The target was cysteine proteinase inhibitor 1 from rice (Oryza sativa subsp. japonica): EAHRAGGEGEEKMSSDGGPVLGGVEPVGNENDLHLVDLARFAVTEHNKKANSLLEFEKLVSVKQQVVAGTLYYFTIEVKEGDAKKLYEAKVWEKPWMDFKELQEFKPVDASANA

The starting design was an 88-residue minibinder: SLANLARFRFVPRRKSDGKVYPVDTAPTLEEAESLSDRQVRKIIRHGMRLTRNLGLPPEYYDIELRPGPAFSPARARRYKELFREETQ

Here is the predicted structure of the unmutated complex.
Amino acid sequence: EAHRAGGEGEEKMSSDGGPVLGGVEPVGNENDLHLVDLARFAVTEHNKKANSLLEFEKLVSVKQQVVAGTLYYFTIEVKEGDAKKLYEAKVWEKPWMDFKELQEFKPVDASANA
Amino acid sequence: SLANLARFRFVPRRKSDGKVYPVDTAPTLEEAESLSDRQVRKIIRHGMRLTRNLGLPPEYYDIELRPGPAFSPARARRYKELFREETQ
Repeated sequence: EAHRAGGEGEEKMSSDGGPVLGGVEPVGNENDLHLVDLARFAVTEHNKKANSLLEFEKLVSVKQQVVAGTLYYFTIEVKEGDAKKLYEAKVWEKPWMDFKELQEFKPVDASANA
Repeated sequence: SLANLARFRFVPRRKSDGKVYPVDTAPTLEEAESLSDRQVRKIIRHGMRLTRNLGLPPEYYDIELRPGPAFSPARARRYKELFREETQ
């Protein structure tokens, strides 16, 4: 649960494609249709690349980072056969260029603290 | 020069107390050289989505656009006109 009234944290800078205009921030609207569409895009692109048949089920959470464009960190629930699974996806978009790109798609590591 | 020179700064001002919480998005300088009105409207919609995603919605915030210093005064005025049109 995020109770910040706005971006009071210090901005972070990145050298990998332009300045980072802010840190990674949680997003409070997982039902936003644009974000859901980007999450579906991530699953579809992964399926093409990995010859996979994951079915998008639900956008569980989103974090965003403002760069040249926006970098989204999605947690996505998918269905593979009868099993529900969680994946993390990283998607970069620049809507003014009609550009989006899946940069990472990986299963959620239940032992991430190890 | 930094890509933030071509930033589109969104300045939400909270209606209840006047506090401001700037939110930036920026094309690269190369992209910024030839932005069409259609592209600028997309940047504006994107920036408004970013502000909403950060809990700064227009229902509670008066939001102003401040284009960055890489844009000429004429372009900055045009972008503010487009902002008004998109948010009316």

The site centred on the target's W96 and nearby V66–T70 stretch. The binder's second strand made a backbone hydrogen bond from A26 to target G69, while its second helix ran from target W96 toward target E25. Binder E31 and K42 formed salt bridges with target K94 and D98, respectively.

All structures and binding outcomes here were computed, with no confirmation by measurement. Each step modified the best design so far, called the reference. Residues belong to the binder unless marked as the target's.

## Step 1: K42F/H46N

The predicted binding outcome for K42F/H46N, compared with the start, was a loss. Both second-helix residues had rested against target W96, with K42 pairing with target D98 and H46 hydrogen-bonding to target T70. Phenylalanine cannot form a salt bridge and asparagine offers less packing surface, which may explain why no reliable pose emerged.

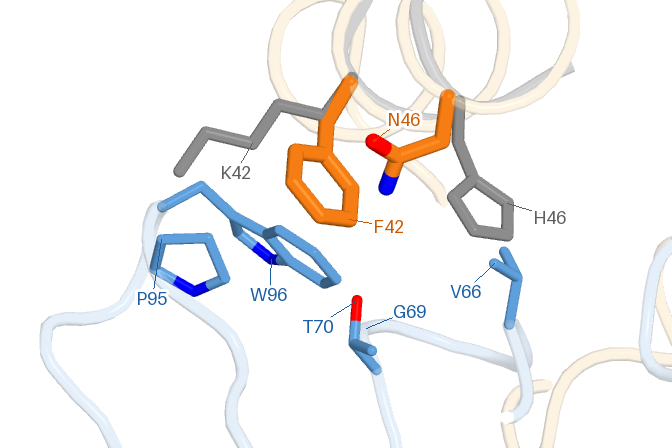
H46N and K42F near target T70, P95 and W96, with the old binder overlaid on the new pose, old side chains gray, new ones orange and target residues blue. Throughout, dashed lines are the polar contacts of just the one model drawn; the discussion ignores those that don't recur across predictions.

## Step 2: P27V/R75K

P27V/R75K versus the reference gave a large predicted advantage to the variant, which became the new reference. Position 27, in the second strand, kept its contact with target W96, while position 75 had no steady contact before or after. The pose shifted, bringing L5 against target A68 and letting N53 hydrogen-bond to target N29. Valine generally suits a strand better than proline, a possible explanation, though the changes were not tested separately.

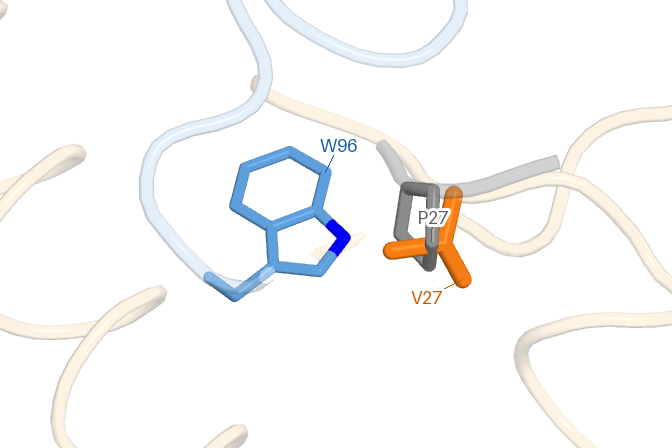
P27V beside target W96, with the old binder overlaid on the new pose.

## Step 3: I43W/L50R/N53Q

I43W/L50R/N53Q compromised predicted affinity and was dropped. Along the second helix, W43 still met target W96, and R50 hydrogen-bonded to target Q64 and T70, which leucine had only grazed. Q53, however, exchanged hydrogen bonds to target G28 and N29 for one to target D32. Three larger side chains may have displaced the helix.

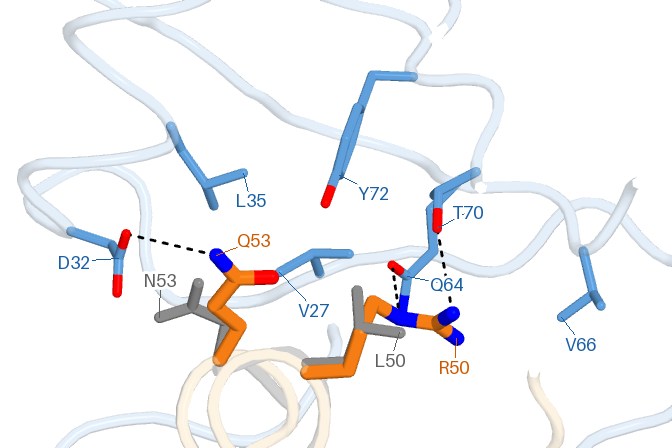
N53Q and L50R with target D32, L35, Q64 and T70.

## Step 4: R7M/T25W/K42F

For R7M/T25W/K42F, the computed call was far worse. Strand residues R7 and T25 had only brushed the target, while K42 had held the salt bridge to target D98. Losing that charge or crowding position 25 could have hurt, but the pose was too uncertain to tell.

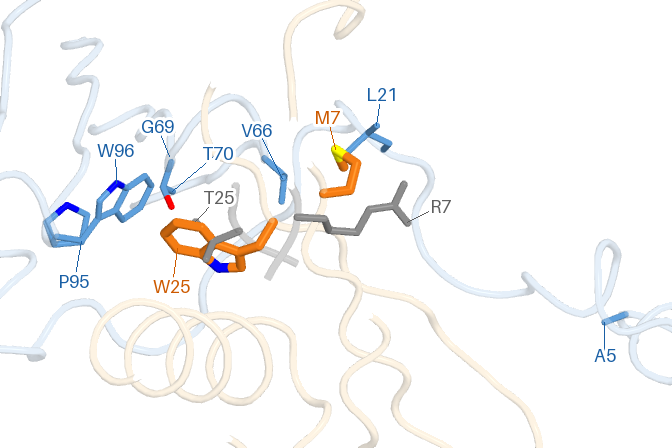
T25W and R7M with target L21, V66, G69 and W96.

## Step 5: P22Y/T25V/T51I

Judged against the reference, P22Y/T25V/T51I conferred no clear change in predicted binding and was not kept. In a loop, Y22 spread along target S14–L21, where proline had hardly made contact. V25 settled against target W96, and position 51 stayed out of the interface. Lost packing on target V66 and E93 may have offset the additions.

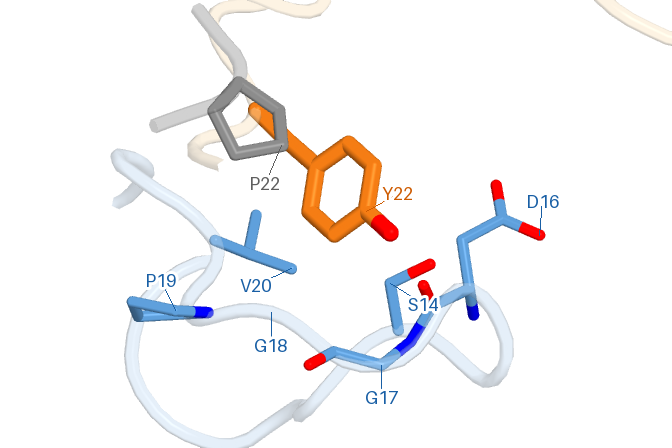
P22Y alongside target S14, D16, G18 and V20.

## Step 6: Y21F/P22Y/L50I

Y21F/P22Y/L50I, placed in the reference, shifted modelled binding unfavorably. All three positions went from glancing to closer contact: F21 with target L21, Y22 with target G17–V20, and I50 with target T70. But K42 lost its salt bridge and N53's hydrogen bonds were rearranged, suggesting that the established polar contacts were worth more.

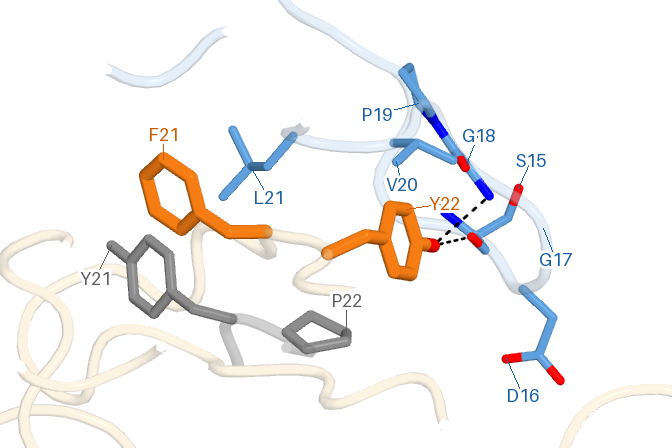
P22Y and Y21F beside the target's S15–L21 stretch.

## Step 7: A3G/K19R/L54K

The predicted outcome for A3G/K19R/L54K was a gain in binding, and this became the reference. On the second helix, L54 had leaned on target Q64, whereas K54 formed a salt bridge with target E25, a natural partner for lysine. G3 only grazed target E11, and position 19 still had no steady contact. The shifted pose also let T25 hydrogen-bond to the backbone of target G69. The salt bridge plausibly contributed, but was not isolated.

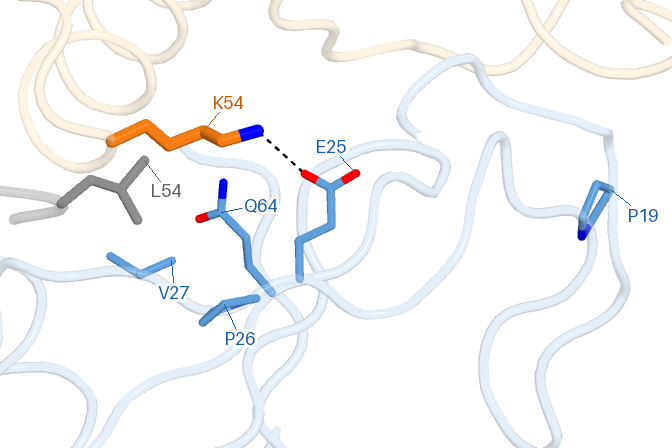
L54K with target E25, V27 and Q64.

## Step 8: P73E/A74E

P73E/A74E versus the reference was a predicted tie, so the reference stayed. Neither third-helix position had steady target contact before or after, which probably explains why the added negative charge was tolerated.

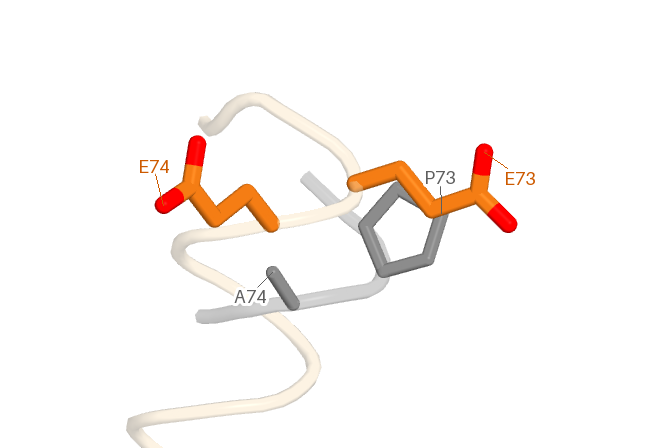
P73E and A74E, with no target residue close enough to draw.

## Step 9: L5V/V27S/E31Q

L5V/V27S/E31Q severely compromised predicted affinity. L5 had nestled among target P19, L21, V67 and A68, but the shorter valine made no steady contact. S27 left target W96, and neutral Q31 lost the salt bridge to target K94. The binder moved, also breaking A26's backbone bond. With several anchors removed together, their individual costs remained unknown.

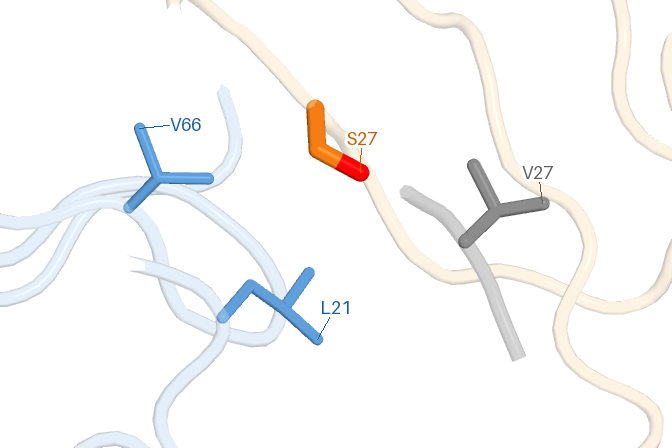
V27S near target L21 and V66, with the old binder overlaid on the new pose.

## Step 10: N4Y/V20I/K75R

For N4Y/V20I/K75R, the computed call was no real difference, and the changes were dropped. Y4 touched target P19 more lightly than asparagine had, while positions 20 and 75 stayed off the interface. Restoring R75 without an evident penalty hinted that P27V had mattered more in step 2.

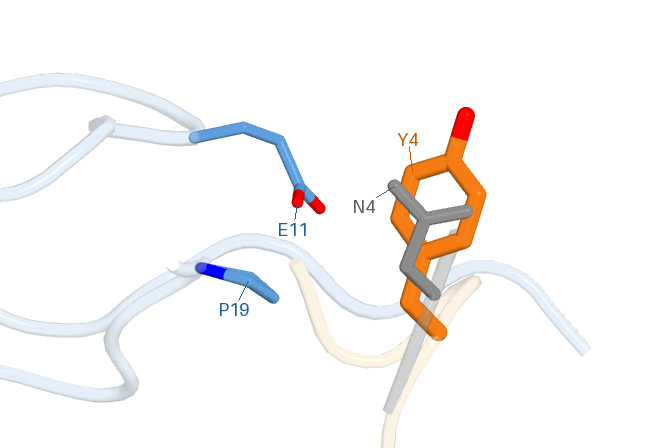
N4Y near target E11 and P19.

## Step 11: Y21N/D24L

Judged against the reference, Y21N/D24L made little difference to predicted binding and was not kept. Position 21 moved from grazing target H3 to resting on target P19. Leucine at strand position 24 met target V66 just as aspartate had, suggesting that this contact did not need a charge.

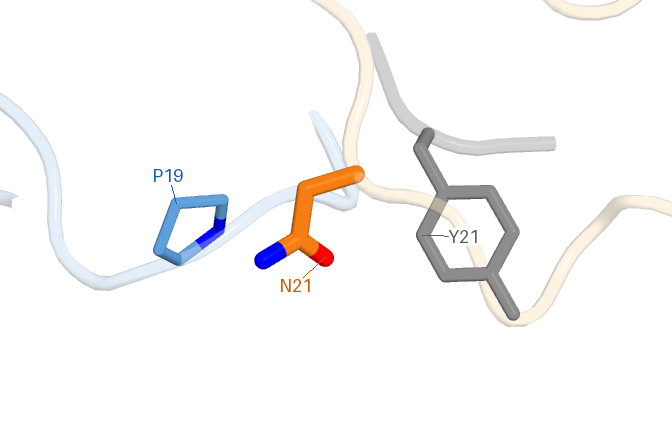
Y21N beside target P19, with the old binder overlaid on the new pose.

## Step 12: S1H/I43V

S1H/I43V, placed in the reference, shifted modelled binding sharply for the worse. S1's hydrogen bond to target E11 gave way to H1 lying against target W92. V43 still reached target W96, but the pose moved and both T25 and A26 lost their bonds to target G69. Either the new terminal contact or the smaller helix side chain could have unseated the strand.

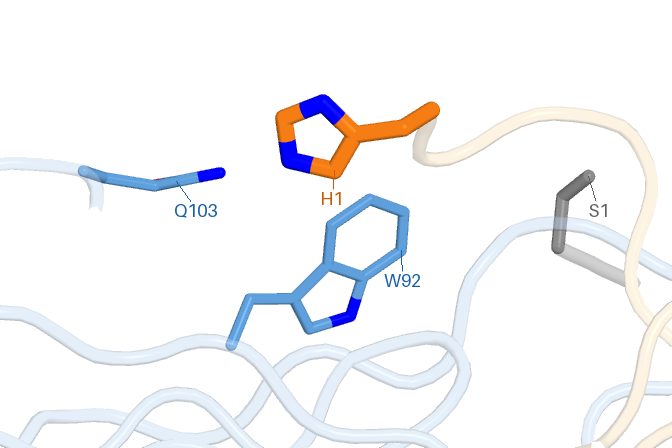
S1H near target W92 and Q103, with the old binder overlaid on the new pose.

## Step 13: V20I/Y21F/F83Y

The predicted binding outcome for V20I/Y21F/F83Y was a wash, leaving the reference in place. Positions 20 and 83 remained without steady contacts. F21 exchanged a faint touch on target H3 for packing on target E8 and G9. That end of the target is rich in glycine and glutamate and probably flexible, so it may offer little grip.

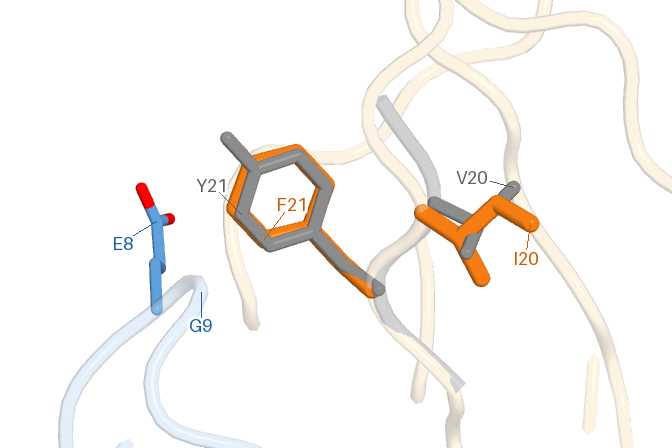
Y21F and V20I with target E8 and G9, the old binder overlaid on the new pose.

## Step 14: S1Y/T25Y/H46V

S1Y/T25Y/H46V versus the reference gave a large predicted advantage to the reference. Y1 left target E11 for a patch around target W92, and Y25 traded its bond to target G69 for broader packing and a bond to target T70. V46 kept only target P95, losing histidine's contacts with target T70, E93 and W96, while N53 let go of target N29. The new aromatic contacts apparently could not compensate for a loosened helix.

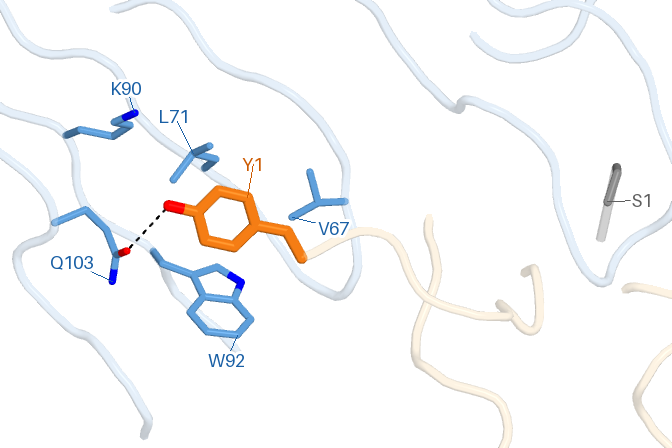
S1Y among target V67, L71, W92 and Q103, with the old binder overlaid on the new pose.

## Step 15: G3A/T25V/P73E

G3A/T25V/P73E boosted predicted affinity and became the reference. Neither the restored A3 nor E73 had steady target contact. V25 gave up threonine's bond to target G69 and packed against target W96, whose ring suits a nonpolar neighbor. That may have helped, although T25V had also been part of the tie in step 5, so any benefit seemed to depend on the surrounding sequence.

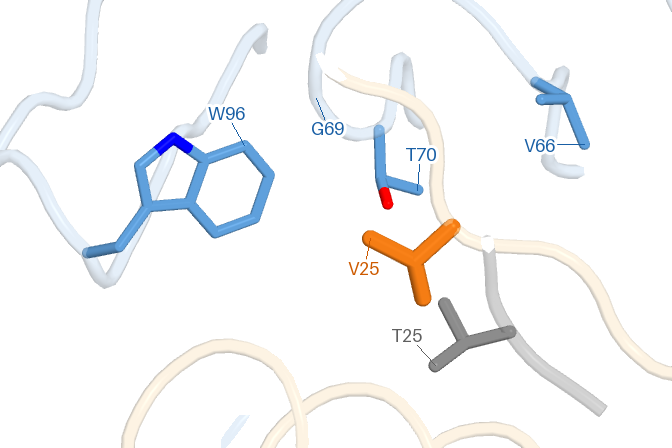
T25V with target V66, G69, T70 and W96.

## Step 16: R9M/K42F/H46Y

For R9M/K42F/H46Y, the computed call was slightly worse. Position 9 went from no steady contact to brushing target D16. Y46 kept the hydrogen bond to target T70 and added bonds to target Y72 and E93. F42 lay against target P95 and W96 but gave up the salt bridge to target D98. The tyrosine may have partly cushioned that loss.

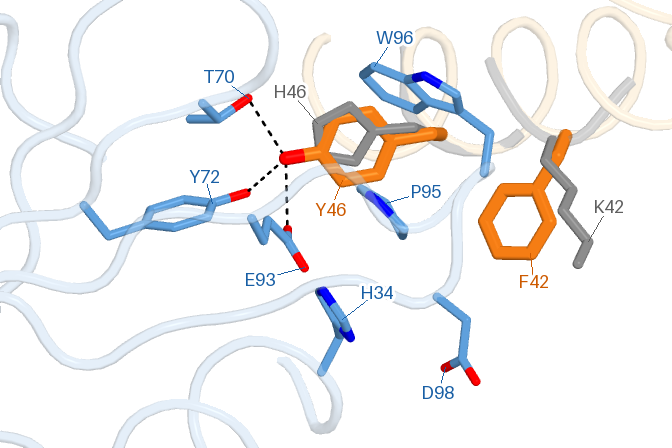
H46Y and K42F with target T70, Y72, E93, W96 and D98.

## What the predictions favor

The best design came from step 15 and was predicted to bind far better than the start. It carried K19R/T25V/P27V/L54K/P73E/R75K: SLANLARFRFVPRRKSDGRVYPVDVAVTLEEAESLSDRQVRKIIRHGMRLTRNKGLPPEYYDIELRPGPAFSEAKARRYKELFREETQ

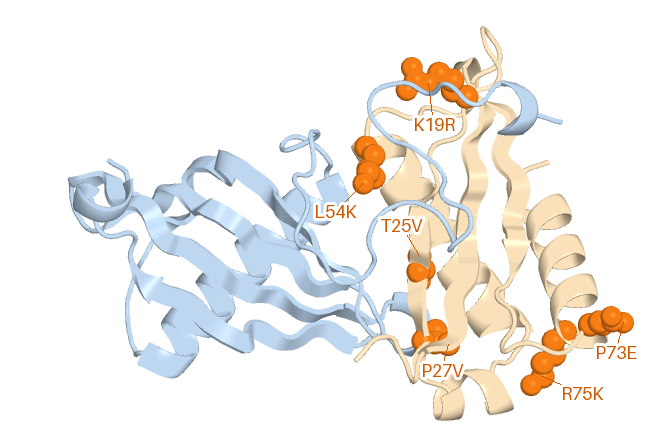
The final complex, with the target pale blue, the binder pale orange and side chains that differ from the start as orange spheres.

The predictions favor compact nonpolar side chains around target W96, supplied by V25, V27 and I43. Beside them, A26's backbone should stay paired with target G69, and a leucine at position 5 should reach target A68.

Around that core, they favor complementary charges: E31 for target K94, K42 for target D98 and K54 for target E25. Position 46 appears to suit a ring that can hydrogen-bond to target T70, and position 53 a short amide for target N29. These preferences are inferences, since changes always came in groups.

The predictions argue against removing those salt bridges: every variant with K42F fared worse to some degree. Both variants with a large aromatic at position 25 did far worse, as did both with a ring at position 1. Extra contacts with the target's N-terminal stretch brought no dependable gain, so the models favor preserving the central strand and helix over simply touching more of the target.